Designing a nanobody against a Chloroflexota antibiotic biosynthesis monooxygenase

The target, an antibiotic biosynthesis monooxygenase from Chloroflexota (possibly one domain of it): MKVAISHTKVKPDKRAEIDAAGKRVLEALERERPQGILYAVCPLPDGENFVTLLVTDDGVDNPLLALPEYRAFAENFKTWIAEPPTAEQLTAASSYRSF

The starting nanobody: QVQLQESGGGLVQPGGSLRLSCAASGYTDGISVMNWVRQAPGEGREWVSGIITDLGLEYYADSVKGRFTIARDNVKNTLYLLMDSLKSDDTAVYYCARQRSARSYSMENFYWGQGTQVTVSS

This is the structural model for those sequences.
């Protein structure tokens, strides 16, 4: 199981645009229902920072890049960030999934 | 240990194009942040462009947006910077930098290449 976390600070005036694009990605995920992934985009209370979690099962490729809505999100990402993001890959020592 | 090797710099006329390459070697699996950073003579380092690798999320400084394109070749483990419409104030040493670990939030703690010189002059 691979766990990826990214930290992104965004331009405050882009928040509505980001939320709308994120909704389209969620709708695409609900449509395509890719298996073996957990994807969560978590705005922090300050409204300027996001933490994104992507968990993939072993042998599962990240399905997000195959989604047109995600590619559109990724194309706009460059206009939204206030500073270079950070990201990290973590290895789970233990995990539990009920869904 | 990760090692980064930049190439592709050179002398080019204004309006010209260059492609920089950053070949990575050593153990480099998983998601990471990779950046292009430049330093003009007598200036501090300026962030240019970057990518969160496996998420495919790209970003650019305003000064290069629309002119520069970052790309990655997963098979060759190589990061590229395609530079079009070059201007004299793009003259700098260009560095490739890769995030080292989960706790490397400062770019000074990234793995850094040796740099490649780009000179834009007529």
């Amino acid at each position: 199981m691979k766990v990826a976390i990214s930290h992104t600070k965004v331009k405050p005036d882009k928040r509505a645009e980001i939320d709308a694009a994120g909704k389209r990605v969620l709708e695409a995920l609900e449509r395509e229902r890719p298996q073996g992934i957990l994807y969560a985009v978590c705005p922090l209370p300050d409204g300027e920072n996001f933490v994104t979690l992507l968990v993939t099962d072993d042998g599962v490729d990240n399905p997000l890049l195959a989604l047109p809505e995600y590619r559109a999100f990724a194309e706009n990402f460059k206009t939204w960030i206030a500073e270079p993001p950070t990201a990290e890959q973590l290895t789970a020592a233990s995990s539990y999934r009920s869904f | 240990q990760v090692q980064l090797q930049e190439s592709g710099g050179g002398l080019v006329q204004p309006g010209g194009s260059l492609r920089l390459s950053c070949a990575a070697s050593g153990y480099t699996d998983g998601i990471s942040v990779m950046n292009w950073v430049r330093q003009a003579p007598g200036e501090g380092r300026e962030w240019v462009s970057g990518i969160i690798t496996d998420l495919g999320l790209e970003y650019y400084a305003d000064s290069v947006k629309g002119r520069f394109t970052i790309a990655r070749d997963n098979v060759k483990n190589t990061l590229y910077l395609l530079m079009d419409s070059l201007k004299s104030d793009d003259t700098a040493v260009y560095y490739c930098a890769r995030q080292r670990s989960a706790r490397s939030y400062s770019m000074e703690n990234f793995y850094w290449g040796q740099g490649t010189q780009v000179t834009v002059s007529s």

Numbering runs sequentially along each chain, not by an antibody scheme. The site combines a helical face (Tyr70, Phe73, Ala74, Phe77, Lys78), a loop (Ile81, Pro84, Pro85) and strands (Ala4, Thr86 to Gln89). Of the nanobody's three binding loops, CDR2 lies against the helix and loop, while CDR1 and CDR3 meet the strands. All structures and binding outcomes here are computational estimates, and none has been measured. Each design is made from, and compared with, the best so far, called the incumbent.

1. Problem: What happens when L55S and Y59V shrink two CDR2 side chains? Solution: The design ranks worse than the start. Binder Leu55 has a backbone hydrogen bond to target Tyr70, and binder Tyr59 rests on target Phe77, Lys78, Ile81, Pro84 and Pro85. The variant cannot be placed reliably, so lost nonpolar surface is only a plausible cause, and neither substitution can be blamed alone.

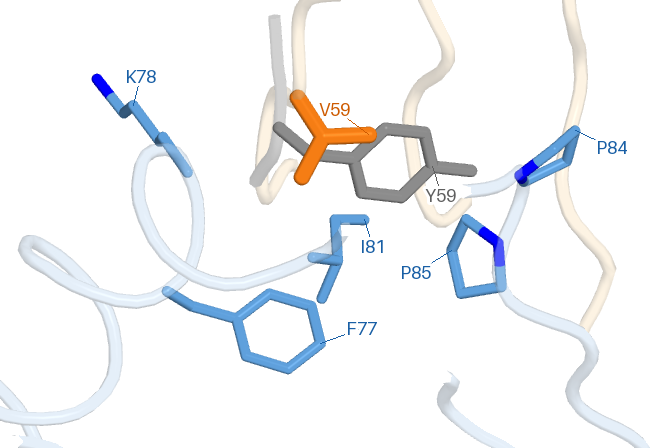
Y59V beside target Phe77, Lys78, Ile81, Pro84 and Pro85, with the old side chain gray, the new one orange and target residues blue. Here and below, any dashes link polar atoms that lie close in one sampled model; a bond that most other predictions lack is treated as absent in the text.

2. Problem: How does I31F, an aromatic ring in CDR1, fare? Solution: Predicted affinity rises, and this design becomes the incumbent. Binder Ile31 touches target Ala4 and has a backbone hydrogen bond to Gln89, whereas Phe31 only grazes Gln89. The benefit may be indirect, since binder Asp54, Leu55 and Leu57 gain packing against target Ala4, Thr52 and Tyr70, respectively.

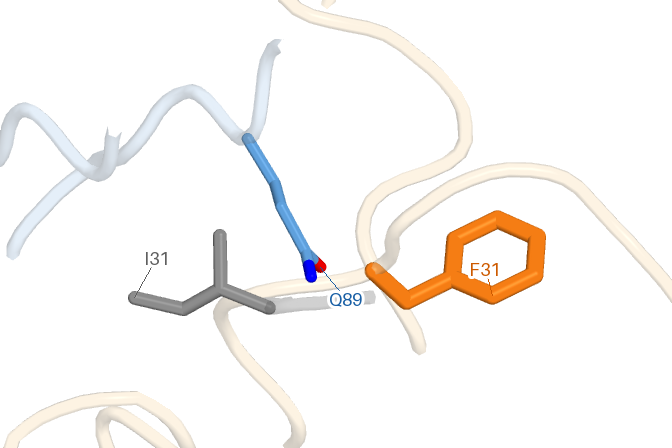
I31F near target Gln89, with the old binder laid onto the new pose.

3. Problem: What follows from enlarging two CDR1 residues with S32K and N35W? Solution: The pair underperforms in silico. Binder Trp35 settles against target Pro84, but Lys32 gives up serine's contact with target Ala87 and merely brushes Glu88 and Gln89. CDR2 also loses packing on target Thr52, Tyr70 and Phe77, suggesting that the added bulk shifts the fit.

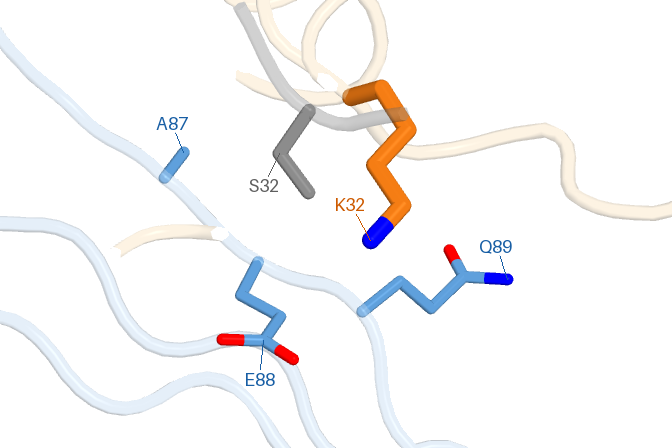
S32K with target Ala87, Glu88 and Gln89.

4. Problem: Where do G30Y in CDR1 and Y105N in CDR3 leave the design? Solution: It ranks about the same, so the incumbent stays. Binder Tyr30, like the glycine, hardly reaches target Gln89. Binder Asn105 keeps tyrosine's contact with target Thr86 and adds a hydrogen bond to the Pro84 backbone. Packing is both gained and lost elsewhere, and the changes may cancel.

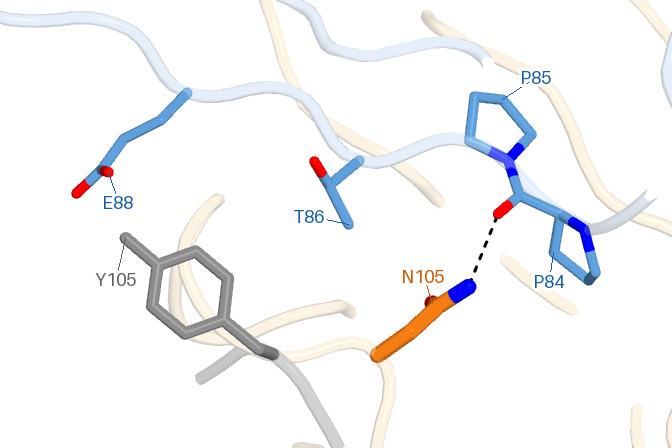
Y105N with target Pro84, Pro85, Thr86 and Glu88.

5. Problem: What is the effect of G30L in CDR1 with M107V in CDR3? Solution: The modelled interaction gets weaker. Binder position 30 still only skims target Gln89, Val107 loses methionine's faint touch on target Pro84, and binder Tyr105 gains packing on that proline. These small contact changes do not explain the result.

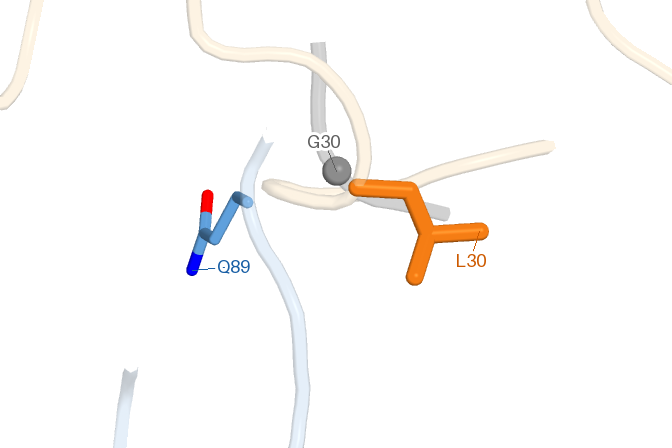
G30L beside target Gln89.

6. Problem: How does G30S perform together with Y105F? Solution: Predicted affinity is about unchanged, and neither is kept. Binder Ser30 turns a marginal contact with target Gln89 into a hydrogen bond. Without its hydroxyl, the ring at binder position 105 moves from target Thr86 to Pro84. Binder Ala102 gains strand contacts, but CDR2 loses packing on target Ala4, Thr52 and Phe77, perhaps offsetting the gains.

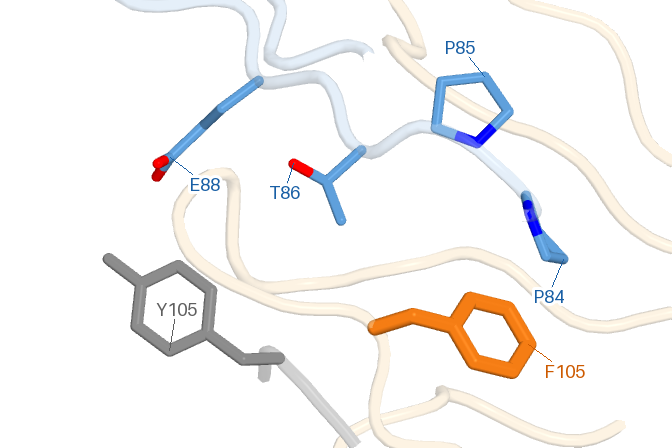
Y105F with target Pro84, Pro85, Thr86 and Glu88.

7. Problem: What if E58T removes a negative charge from CDR2 while Q99E adds one to CDR3? Solution: The design roughly ties with the incumbent, which remains. Binder Thr58 loses glutamate's salt bridge to target Lys78, while binder Glu99 retains glutamine's hydrogen bond to the target Ala87 backbone. In this pairing, the salt bridge appears dispensable.

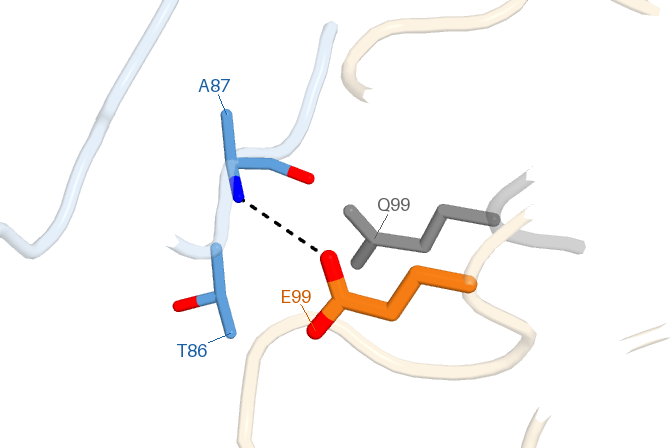
Q99E beside target Thr86 and Ala87.

8. Problem: What comes of pairing E58D with Y105F? Solution: The design outperforms the incumbent in silico, and both substitutions carry forward. The shorter binder Asp58 stops packing against target Lys78 but keeps the salt bridge. Binder Phe105 again trades target Thr86 for Pro84, whose nonpolar ring suits an aromatic partner. Binder Arg103 also gains a salt bridge to target Glu88, and binder Phe31 reaches target Ala4 and Leu54, though some other packing is lost. Neither substitution is tested alone, so the credit belongs to the pair.

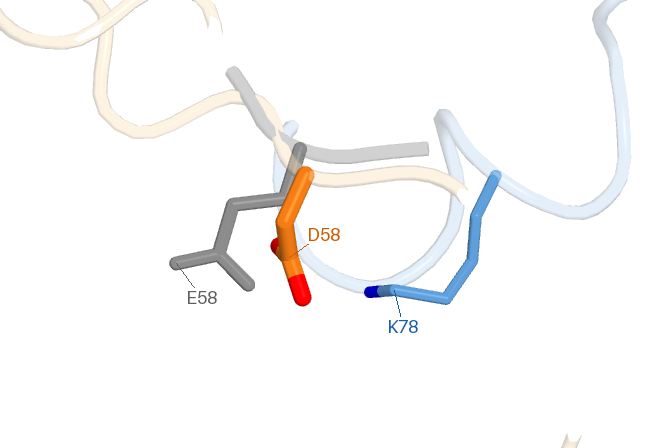
E58D beside target Lys78.

9. Problem: What does removing a CDR2 hydroxyl with Y59F do? Solution: The modelled interaction holds about level, and the incumbent stays. Binder Phe59 loses tyrosine's contact with target Phe77 but still covers Ile81, Pro84 and Pro85, while binder Gln99 gains contacts with target Thr86 and Ala87. The ring seems sufficient for this nonpolar patch.

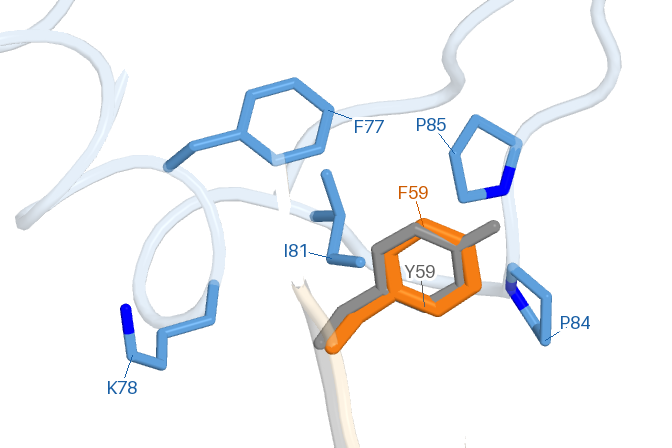
Y59F with target Phe77, Lys78, Ile81, Pro84 and Pro85.

10. Problem: How does the design respond when D54M in CDR2 and R103Y in CDR3 replace two charged residues? Solution: Its rank is much the same, and neither is adopted. Binder Asp54 scarcely meets target Asn62 and Leu65, whereas Met54 lies against target Lys2, Val3, Ala4, Leu54, Thr56 and Gln89, with a backbone hydrogen bond to Asn62. However, binder Tyr103 forfeits the salt bridge to target Glu88, and binder Phe31 loses target Ala4 and Leu54. Methionine may partly be taking over surface that was already covered.

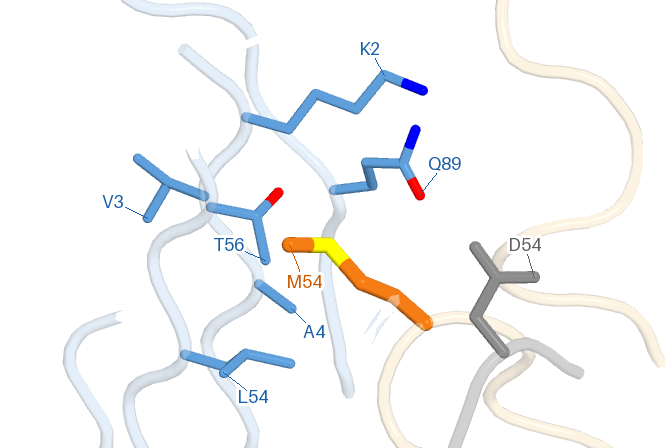
D54M among target Lys2, Val3, Ala4, Leu54, Thr56 and Gln89.

11. Problem: What happens when F31I restores the starting isoleucine alongside Y59F? Solution: By the model, this design is more likely to bind, and it becomes the incumbent. Binder Ile31 keeps target Ala4, lets go of Leu54 and forms backbone hydrogen bonds with Gln89. Binder Phe59 and Gln99 behave as in design 9, and the salt bridge from binder Arg103 disappears. Because Y59F alone makes little difference, F31I appears decisive here, perhaps because a β-branched residue favors strand-like backbone pairing. Design 2 favors the opposite swap, so the preference depends on the surrounding sequence.

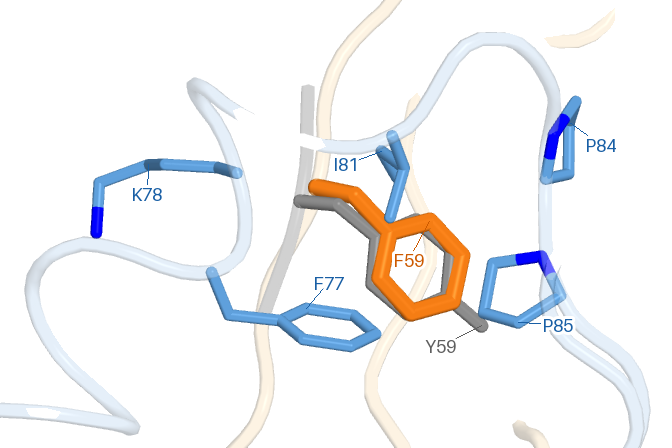
Y59F near target Phe77, Lys78, Ile81, Pro84 and Pro85.

12. Problem: How do G56Y in CDR2 and F105Y in CDR3 compare with the incumbent? Solution: Predicted affinity falls. Binder Tyr56 leans on target Leu65, which glycine hardly touches, and binder Tyr105 moves from target Pro84 back to Thr86. Leaving the proline may be costly, as may losing glycine's backbone freedom, but the two effects cannot be separated.

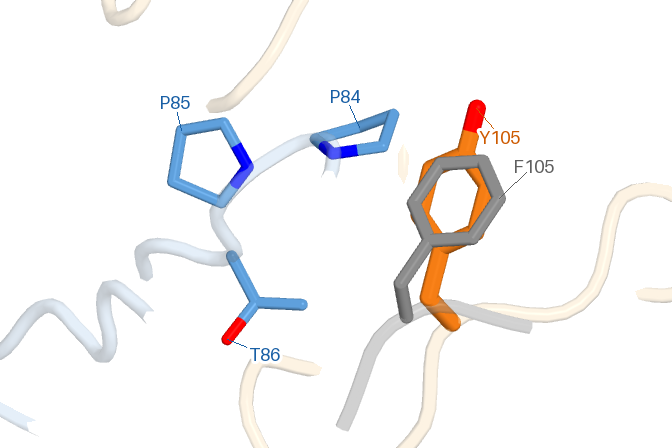
F105Y with target Pro84, Pro85 and Thr86.

13. Problem: What results from L55Y in CDR2 plus S101Q in CDR3? Solution: This variant ranks worse. Binder Tyr55 keeps the backbone hydrogen bond to target Tyr70 and adds packing on target Leu54. Binder Gln101 reaches further than serine, contacting target Glu88 and bonding to the Gln89 backbone. Yet binder Ile31 and Gln99 lose their hydrogen bonds to the backbone of target Gln89 and Ala87, so the new contacts may displace more valuable ones.

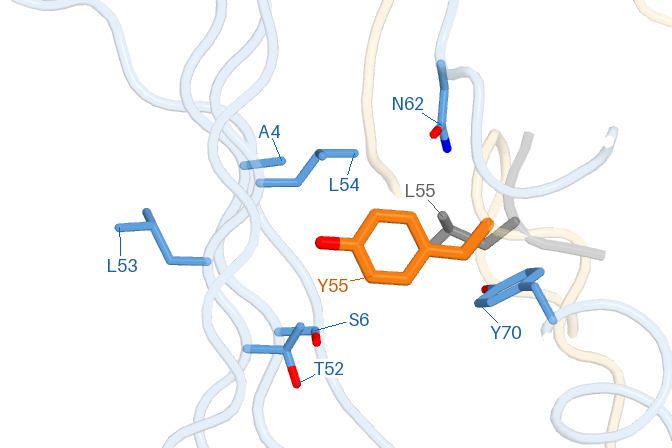
L55Y among target Ala4, Ser6, Thr52, Leu54, Asn62 and Tyr70.

14. Problem: What does L57D in CDR2 do on its own? Solution: The design is far less likely to bind, by the model. Binder Leu57 nestles against target Phe73, Ala74 and Phe77, while the aspartate variant has no dependable placement. Burying a carboxylate on this hydrophobic patch would probably strip it of water without supplying a polar partner.

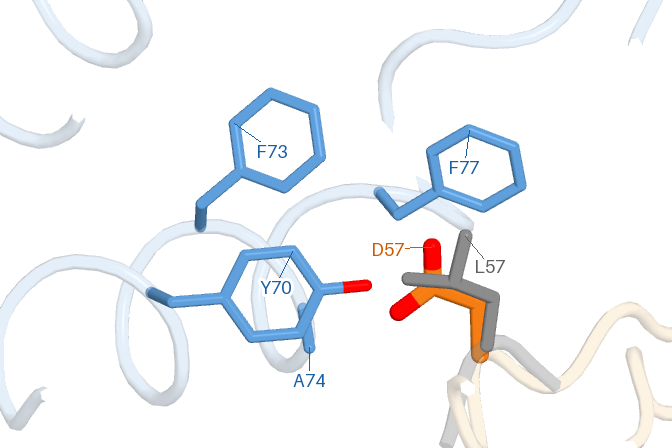
L57D laid onto the earlier design's pose, with target Tyr70, Phe73, Ala74 and Phe77.

15. Problem: And what about L57Y at the same position? Solution: It underperforms in silico. Binder Tyr57 keeps leucine's partners and adds packing and a hydrogen bond with target Tyr70. However, binder Asp54 and Leu55 lose their backbone hydrogen bonds to target Asn62 and Tyr70, and binder Ile52 leaves target Pro85. The larger ring seems to push CDR2 out of position.

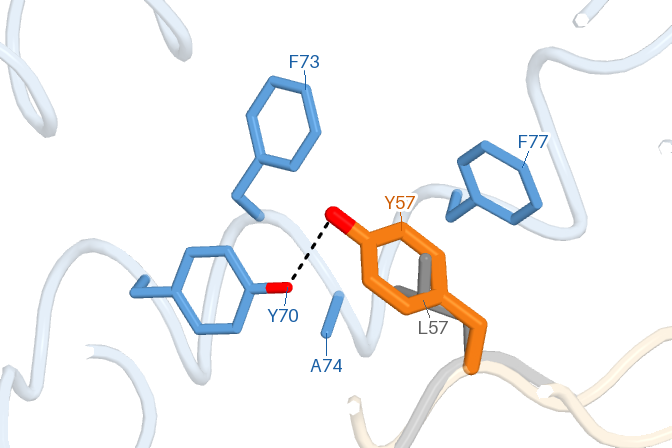
L57Y with target Tyr70, Phe73, Ala74 and Phe77.

16. Problem: How do two phenylalanines in CDR2, L55F and L57F, fare? Solution: The modelled interaction weakens, and the incumbent stands. Binder Phe57 touches the same residues as leucine, while Phe55 keeps its backbone hydrogen bond and spreads over target Ala4, Ile5, Ser6, Thr52 and Leu54. Binder Ile31 loses both target Ala4 and its hydrogen bonds to Gln89, which suggests that the two loops compete for room.

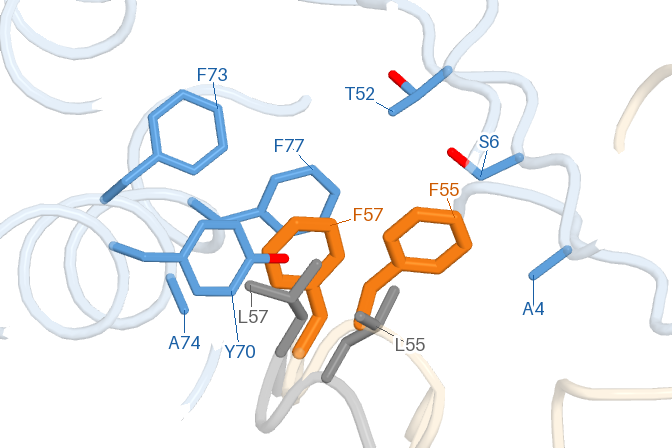
L55F and L57F with target Ala4, Ser6, Thr52, Tyr70, Phe73, Ala74 and Phe77.

The best overall is design 11, which differs from the start by E58D, Y59F and Y105F. It ranks far better than the start, and its interface is predicted with moderate confidence.

Its sequence: QVQLQESGGGLVQPGGSLRLSCAASGYTDGISVMNWVRQAPGEGREWVSGIITDLGLDFYADSVKGRFTIARDNVKNTLYLLMDSLKSDDTAVYYCARQRSARSFSMENFYWGQGTQVTVSS

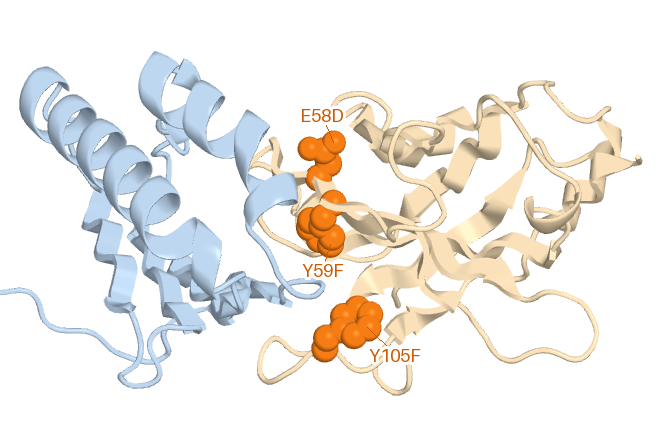
The whole final complex, with the target pale blue, the binder pale orange and the side chains changed by E58D, Y59F and Y105F as orange spheres.

On the target's helical face, the predictions favor a medium-sized aliphatic side chain at binder position 57 against Phe73, Ala74 and Phe77, where leucine outranks tyrosine and far outranks aspartate. An acidic residue at binder position 58 pairs with target Lys78, though that salt bridge may not be essential. Around target Pro84 they favor nonpolar rings: binder Trp47 from the framework, phenylalanine or tyrosine at 59, and probably phenylalanine at 105.

Along the target strand from Thr86 to Gln89, the predictions favor preserving the backbone-mediated hydrogen bonds of binder Ile31, Gln99 and Ala102, with isoleucine preferred at 31 in the final context. The clearest thing to avoid is a negative charge at binder position 57. Shrinking 55 and 59 together also ranks worse, as do the paired substitutions that add bulk at 32 and 35, at 55 or at 56. Added contact at one position tends not to raise predicted affinity when it costs established backbone hydrogen bonds elsewhere.